# Shaping a nanobody against an mRNA interferase

An isoleucine on one of the target's strands was the most distinctive residue of this binding site, its branched hydrocarbon side chain offering a natural partner for nonpolar groups. The target was an mRNA interferase from Bacillota, and the binder was a nanobody of 118 residues. Every structure and binding outcome described here was computed, and none was measured in an experiment.

Target sequence: MIENIVRGEIYIADLDPCIGSEQGGIRPVVIIQNNTGNRFSTTTIVAPITTKLGKAYLPTHLVINKRTGIYKKSMILLEQIRIIDKSRLLEKLSILEDQEIDLMDRSLRISVGLN

Starting nanobody: QVQLVEYGGGSVQAGGYLRLSCVASGSTDDIIWEGWYRQAPGKERELVASILDGGSTNYADSVKGRFTISRDNAKNTVYLQMNSLKPEDTAVYYCAALSAYRGYISYWGQGTQVTVSS

The predicted pose of the binder on its target:
Amino acid sequence: MIENIVRGEIYIADLDPCIGSEQGGIRPVVIIQNNTGNRFSTTTIVAPITTKLGKAYLPTHLVINKRTGIYKKSMILLEQIRIIDKSRLLEKLSILEDQEIDLMDRSLRISVGLN
Amino acid sequence: QVQLVEYGGGSVQAGGYLRLSCVASGSTDDIIWEGWYRQAPGKERELVASILDGGSTNYADSVKGRFTISRDNAKNTVYLQMNSLKPEDTAVYYCAALSAYRGYISYWGQGTQVTVSS
């Protein structure tokens, strides 16, 4: 079991089973839950990451560039947030930079209807 | 457009060994992660071992020290060397791969049975 997860870290996760239009399968996710929750809960909150960049972007989408562990330009889908049990986390892949966390915070406010 | 095929399953006595192979074909250049899962009857599947594109490996506690995952890039093949086998290792073993091509798509093999007799 993965322990000591931190907000802004990127993991490979097994999101199956899922229902309908939920994002499933093995895929990268970013940890968006606050670190108190990450330390004390058996669950965390994530958003999925994709390399599909050819469709219309939403204000809840955040593009991230290549880095260690992320070999192609990718996009975080902050409208598709999900609670998961930590046992779904398979492997740490990468981490967001501070500027990207600031941008993520703006997109999350939009996604959940906050000013 | 990745196909995974497992080989090497079978029956063995406790204390024995087996080596599983997972051969990948198709669009394999973008695979960034490969893993071995197992599923015993009536149980949920579990990740046994995994390997990243850069070579970093991870193991379930129940197999650490007994199983070794490795990759031969020239043959597009991932291996699971299973030593000191126990009856509780009995399961269908599946190979999985994660490709970064066109949106992060995961692929699964059909599975191979491993049976360990006491």

Numbering runs sequentially along each chain, without an antibody numbering scheme. At the start, the binder's Trp33, Tyr37, Leu98, Ser106 and Trp108 surrounded that isoleucine, the target's Ile26. All substitutions were in the binder's CDR loops. Each variant was made from, and compared with, the best design so far, called the reference.

## Aspartate 53 to asparagine, asparagine 58 to valine, leucine 98 to phenylalanine

In CDR2, Asp53 grazed the target's Tyr71, and Asn58 its Leu90 and Glu91. Leu98 in CDR3 lay against the target's Ile12, Ile26 and Arg27.

When these substitutions were introduced, the predicted complex was far weaker, with no reliable pose. A rigid ring may have crowded the space that leucine filled, although the CDR2 changes could also have been responsible.

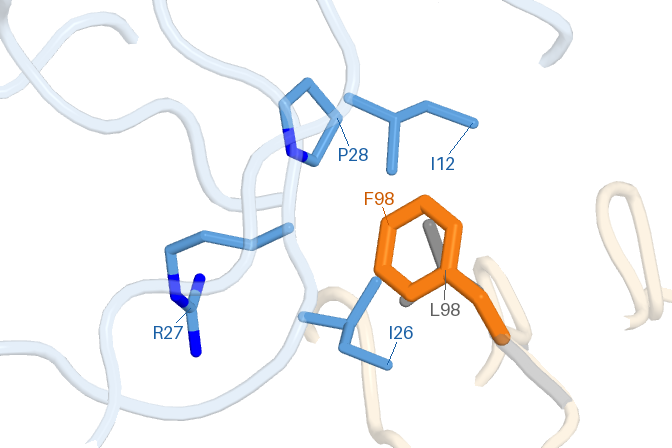
Leucine 98 to phenylalanine near the target's Ile12, Ile26, Arg27 and Pro28, with the old side chain gray, the new one orange and target residues blue. Here and below, any dashes link polar atoms that lie close in one sampled model; the description keeps to bonds found in a majority of the models.

## Leucine 52 to isoleucine, leucine 98 to tryptophan

Leu52 in CDR2 rested on the target's Glu91, and Leu98 on its Ile12, Ile26 and Arg27.

The pair was a large predicted setback, leaving the nanobody's placement uncertain. Both replacements were hydrophobic, so shape was the likelier problem: tryptophan is much bulkier than leucine, and isoleucine branches closer to the backbone.

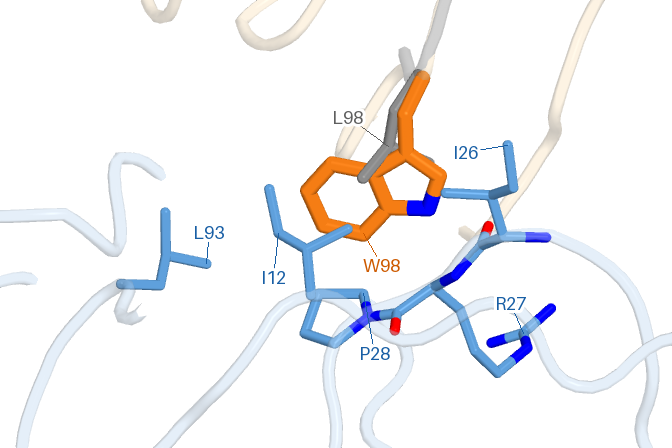
Leucine 98 to tryptophan, laid onto the reference pose near the target's Ile12, Ile26 and Arg27.

## Aspartate 30 to glutamate, tyrosine 104 to glutamine

Asp30 in CDR1 formed a salt bridge with the target's Lys72. Tyr104 in CDR3 packed against its Pro28, Ile49, Thr50 and Thr51.

After these changes, the binder showed a steep loss in predicted affinity and no dependable pose. Glutamate retained the negative charge, which made the missing aromatic surface the more plausible cause.

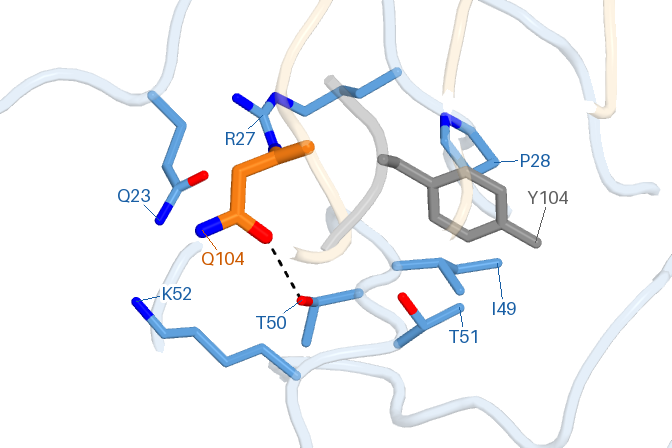
Tyrosine 104 to glutamine beside the target's Pro28, Ile49, Thr50 and Thr51.

## Aspartate 30 to glutamine, leucine 98 to valine, serine 106 to tyrosine

Asp30 paired with the target's Lys72, while Leu98 and Ser106 both touched its Ile26. Ser106, in CDR3, also hydrogen-bonded to that residue's backbone.

Against the reference, this variant sharply lowered computed affinity, and no convincing complex emerged. Removing a charge, shortening leucine and enlarging serine could each have done harm.

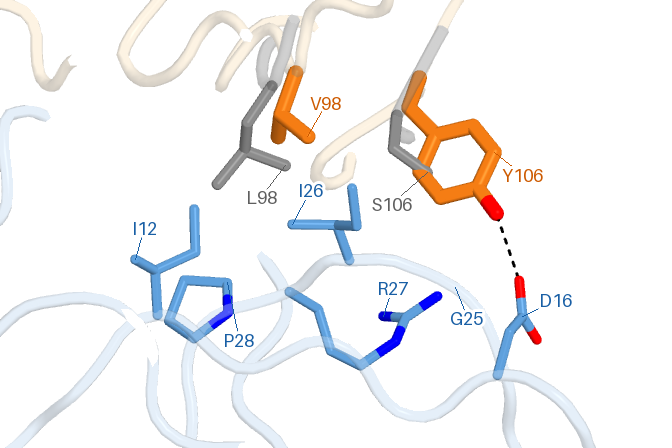
Leucine 98 to valine and serine 106 to tyrosine around the target's Ile12, Ile26 and Arg27.

## Aspartate 53 to asparagine, asparagine 58 to serine

Asp53 only brushed the target's Tyr71, as Asn58 did its Leu90 and Glu91.

Once the binder took on both changes, its predicted engagement was severely impaired, without a trustworthy pose. Such faint original contacts did not explain the loss.

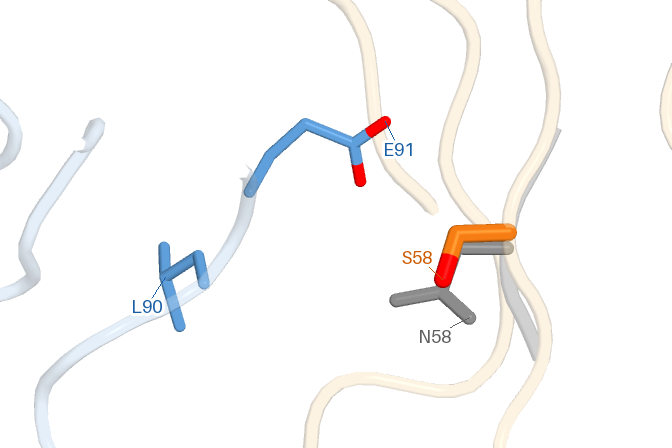
Asparagine 58 to serine near the target's Leu90 and Glu91.

## Alanine 96 to glutamate, tyrosine 104 to phenylalanine

Ala96 in CDR3 just reached the target's Ile26, and Tyr104 covered its Pro28 and Ile49 through Thr51.

Modelled affinity decreased greatly, and the binding position was unresolved. A carboxylate beside a nonpolar isoleucine may have been costly, as may the removal of tyrosine's hydroxyl.

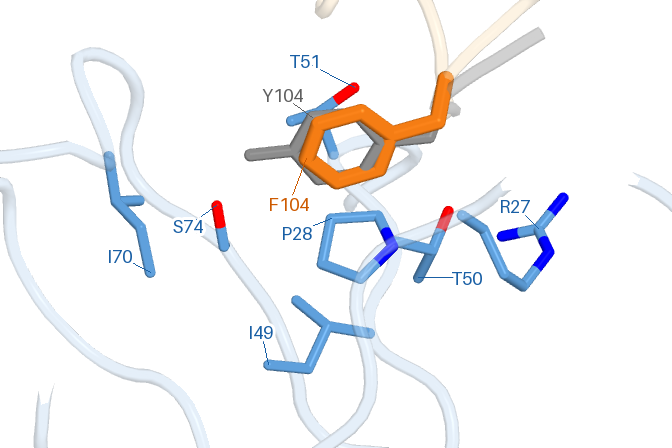
Tyrosine 104 to phenylalanine among the target's Pro28, Ile49, Thr50 and Thr51.

## Serine 50 to isoleucine, glycine 103 to methionine

Ser50 in CDR2 hydrogen-bonded to the target's Glu91, and the backbone of Gly103 in CDR3 to its Thr51.

With these substitutions, the predicted complex was much weaker and had no settled pose. Isoleucine's side chain cannot donate a hydrogen bond, and methionine may have restricted a backbone that needed glycine's freedom.

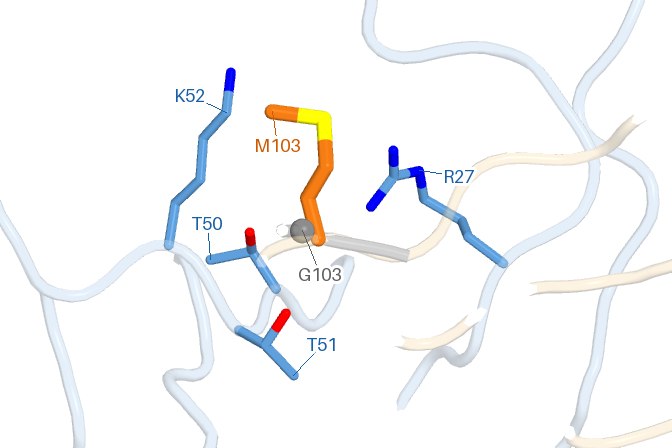
Glycine 103 to methionine, laid onto the reference pose near the target's Thr50, Thr51 and Lys52.

## Aspartate 53 to valine, asparagine 58 to lysine, alanine 100 to proline

Asp53 and Asn58 lay at the fringe, near the target's Tyr71 and Glu91 respectively. Ala100 in CDR3 made a backbone hydrogen bond to its Thr51.

The trio was a predicted improvement and became the reference. Val53 now packed on the target's Tyr71 and Lys58 on Glu91, while Pro100 kept the hydrogen bond and leaned on Lys72. The binder's Gly103 gained a backbone bond to Thr50, and Tyr104 reached Arg27 as Leu98 lost it. Nonpolar packing, complementary charge and a stiffer loop may all have helped, but none was tested alone.

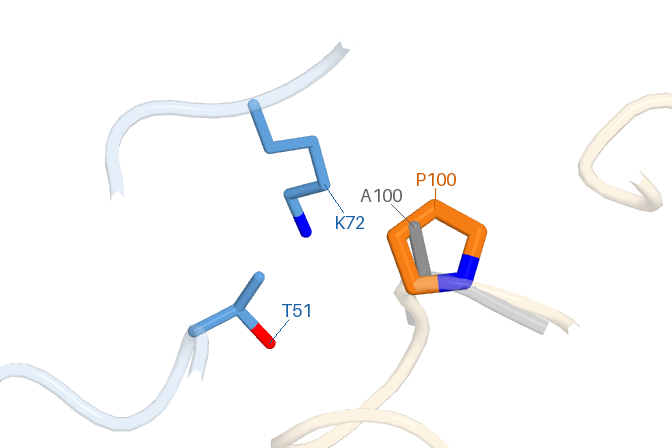
Alanine 100 to proline beside the target's Thr51 and Lys72.

## Leucine 98 to valine, glycine 103 to arginine

Leu98 now touched the target's Ile12 and Ile26, and Gly103 made backbone hydrogen bonds to its Arg27, Thr50 and Thr51.

The variant showed a large loss in predicted affinity. Val98 retained both partners, but Arg103 bonded only to Thr51. New hydrogen bonds from the binder's Ser56 to Glu91, and from its Arg102 to Thr51 and Lys52, did not compensate. A side chain at 103 probably disturbed the loop's close fit.

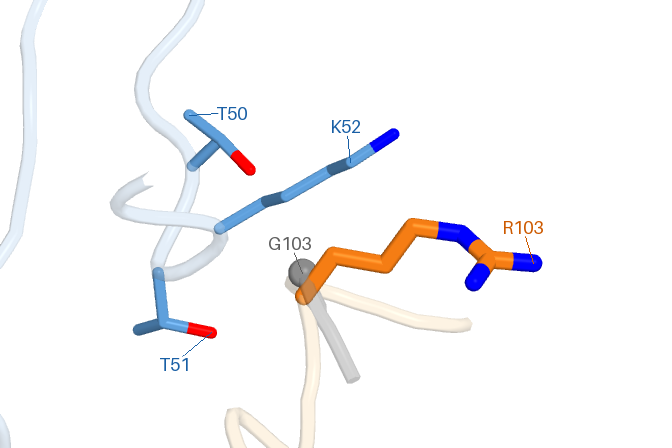
Glycine 103 to arginine near the target's Thr50, Thr51 and Lys52.

## Leucine 52 to valine, valine 53 to leucine

Leu52 sat against the target's Glu91, and Val53 against its Tyr71.

Relative to the reference, the swap lowered predicted affinity. Both positions kept their partners and the binder's Leu98 regained Arg27, so the contacts offered no clear explanation.

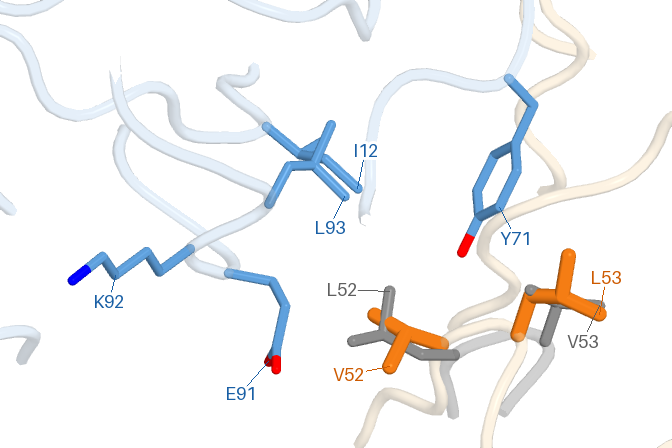
Leucine 52 to valine and valine 53 to leucine near the target's Tyr71 and Glu91.

## Glycine 54 to serine, tyrosine 101 to alanine

Gly54 in CDR2 had no persistent target contact, and Tyr101 in CDR3 skimmed the target's Thr51.

With both changes, predicted engagement was enhanced, and this variant became the reference. Ser54 still had no steady partner, and Ala101 only grazed Thr51 and Lys72. However, the binder's Leu98 recovered Arg27, and Tyr104 gained a backbone hydrogen bond to Thr51. The benefit was probably indirect, perhaps through a better-seated CDR3.

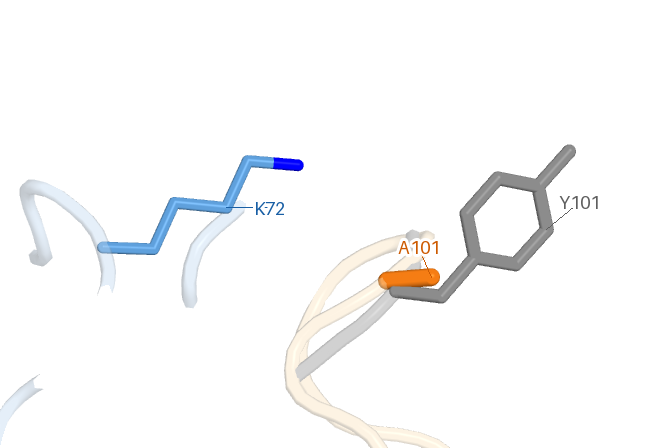
Tyrosine 101 to alanine near the target's Lys72.

## Serine 56 to glycine, arginine 102 to glycine

Ser56 in CDR2 lightly touched the target's Glu91, and Arg102 in CDR3 its Thr51 and Lys52.

Computed affinity roughly matched that of the reference, which was retained. Gly56 had no steady contact, Gly102 stayed marginal, and Tyr104 lost its backbone bond to Thr51. Either these side chains mattered little or their effects cancelled.

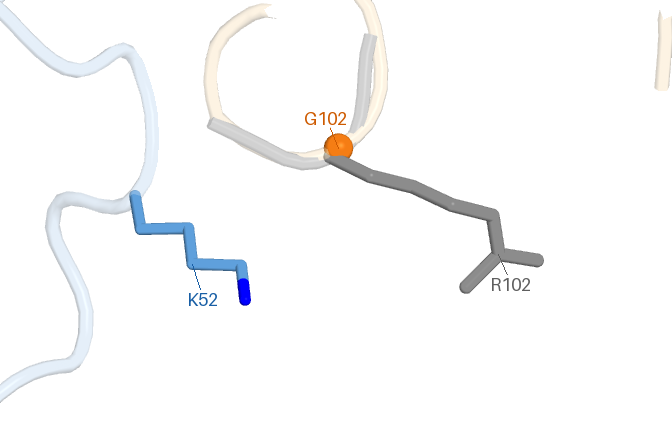
Arginine 102 to glycine near the target's Lys52.

## Arginine 102 to tyrosine, tyrosine 104 to phenylalanine

Arg102 bordered the target's Thr51 and Lys52. Tyr104 packed on its Arg27, Pro28 and Ile49 through Thr51, with backbone hydrogen bonds to Arg27 and Thr51.

When the pair was introduced, the predicted complex was far weaker. Tyr102 remained peripheral, while Phe104 kept most of the packing but lost Arg27 and both bonds. The hydroxyl may have helped position ring and backbone together, although Tyr102 could have contributed to the loss.

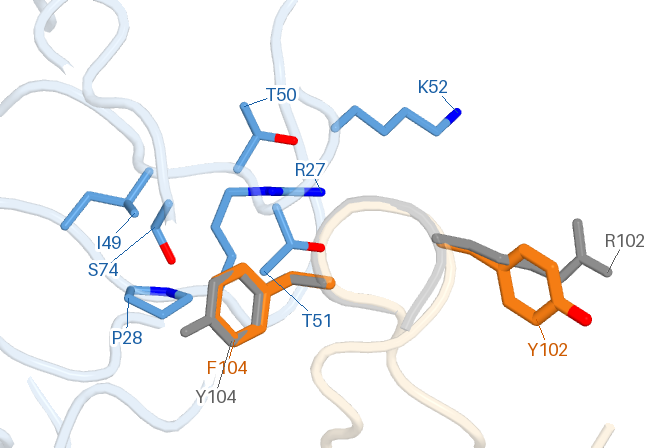
Tyrosine 104 to phenylalanine and arginine 102 to tyrosine near the target's Arg27, Pro28 and Ile49 through Lys52.

## Tryptophan 33 to tyrosine, glycine 103 to glutamine

Trp33 in CDR1 spanned the target's Ile12, Ile26 and Leu90, while Gly103 bonded to its Arg27, Thr50 and Thr51.

This was a major predicted setback, with no credible pose. A smaller ring may have covered the hydrophobic patch poorly, and glutamine may have crowded the loop.

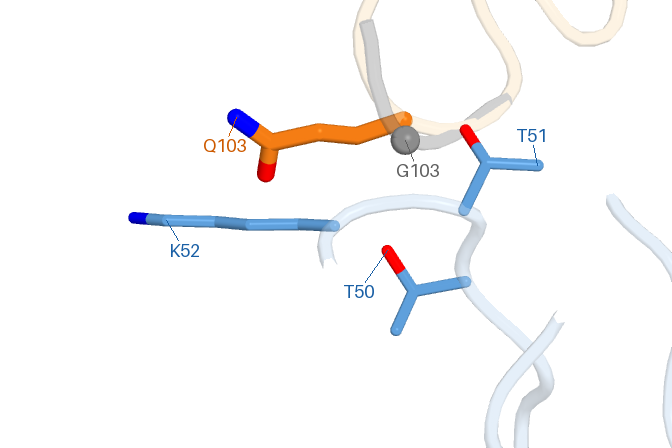
Glycine 103 to glutamine near the target's Thr50, Thr51 and Lys52.

## Serine 56 to arginine, tyrosine 104 to glycine

Ser56 grazed the target's Glu91, and Tyr104 lay across its Arg27, Pro28 and Ile49 through Thr51.

Afterwards, the binder showed a heavy loss in predicted affinity and could not be placed reliably. Deleting the ring probably outweighed any attraction between arginine and Glu91.

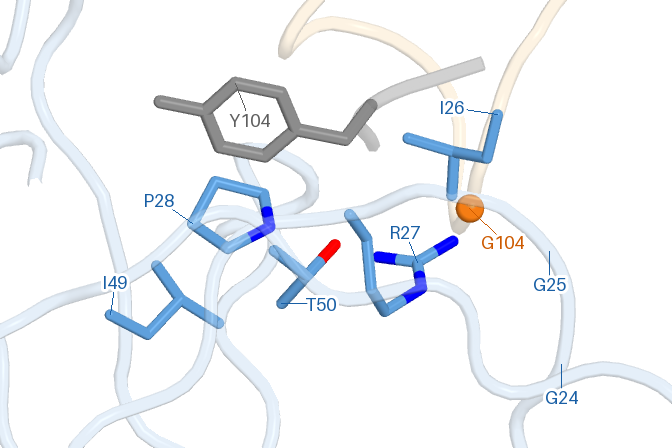
Tyrosine 104 to glycine, laid onto the reference pose near the target's Arg27, Pro28, Ile49 and Thr50.

## Serine 56 to glycine, isoleucine 105 to threonine

Ser56 made slight contact with the target's Glu91, and Ile105 in CDR3 had no lasting target partner.

The pair raised predicted affinity and was carried forward as the reference. Gly56 barely reached Glu91 and Thr105 made no steady contact, so the gain had no evident source at the interface. Glycine 56 had also appeared in a neutral variant, which hinted at a role for threonine without isolating it.

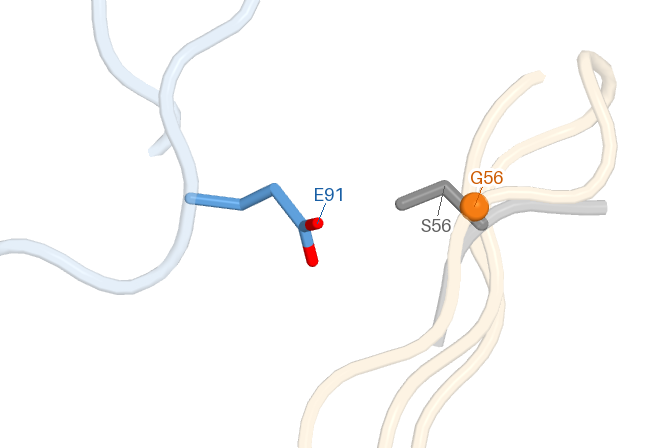
Serine 56 to glycine near the target's Glu91.

## Glycine 103 to arginine, tyrosine 104 to phenylalanine

Both original residues made backbone hydrogen bonds to the target's Arg27 and Thr51, and Tyr104 also packed around its Pro28 and Ile49.

Predicted engagement was badly impaired, with no secure pose. Each substitution had earlier accompanied lost backbone bonds, so together they may have unseated CDR3.

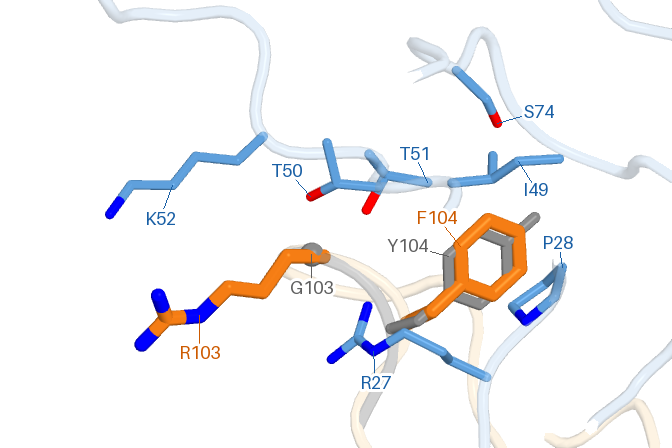
Tyrosine 104 to phenylalanine and glycine 103 to arginine near the target's Arg27, Pro28 and Ile49 through Lys52.

## Isoleucine 32 to tyrosine, glycine 56 to tryptophan, tyrosine 104 to tryptophan

Ile32 in CDR1 packed on the target's Tyr71 and Leu93, Gly56 lay near its Glu91, and Tyr104 covered the surface around its Pro28 and Ile49.

Modelled affinity decreased sharply, and the pose was uncertain. Every substitution added bulk, and any of them could have obstructed the fit.

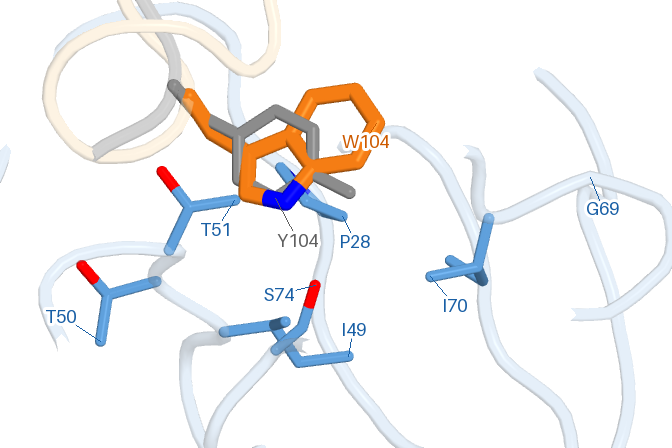
Tyrosine 104 to tryptophan among the target's Pro28, Ile49, Thr50 and Thr51.

## The final design and what the target wants

The best design carried Val53, Ser54, Gly56, Lys58, Pro100, Ala101 and Thr105. It was predicted to bind far better than the starting nanobody, with a confidently modelled interface.

Final nanobody: QVQLVEYGGGSVQAGGYLRLSCVASGSTDDIIWEGWYRQAPGKERELVASILVSGGTKYADSVKGRFTISRDNAKNTVYLQMNSLKPEDTAVYYCAALSPARGYTSYWGQGTQVTVSS

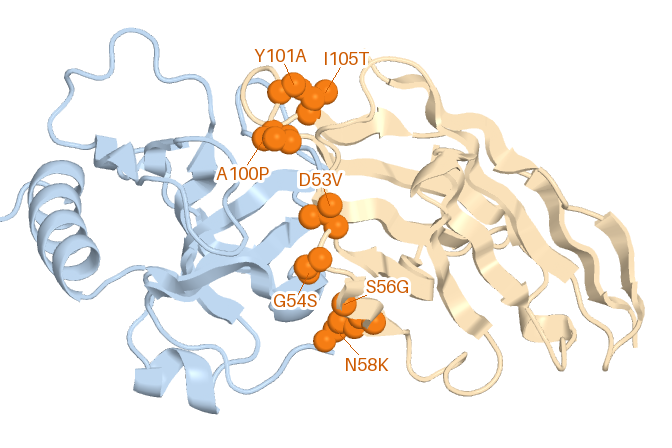
The final complex, with the target pale blue, the binder pale orange and side chains that differ from the start as orange spheres.

The predictions favored nonpolar cover for the target's Ile12, Ile26 and Leu90, supplied by the binder's Trp33 and Leu98 with framework Tyr37, Leu47 and Trp108. Along the target's Arg27, Pro28 and Ile49 through Thr51, they favored glycine at 103 for close backbone bonding and tyrosine at 104 for broad packing. Every variant that replaced Leu98, Gly103 or Tyr104 fared far worse, although always alongside other substitutions.

Around this core, the favored binder offered compact nonpolar residues, Ile32 and Val53, to the target's Tyr71, and Pro100 to its Lys72. The target's Glu91 received a hydrogen bond from Ser50 and packing from Leu52 and Lys58, while its Asp14 paired with framework Arg45. The predictions argued against resizing the core side chains, adding one at 103 or removing the hydroxyl at 104, and favored refining lightly engaged loop positions around an intact core.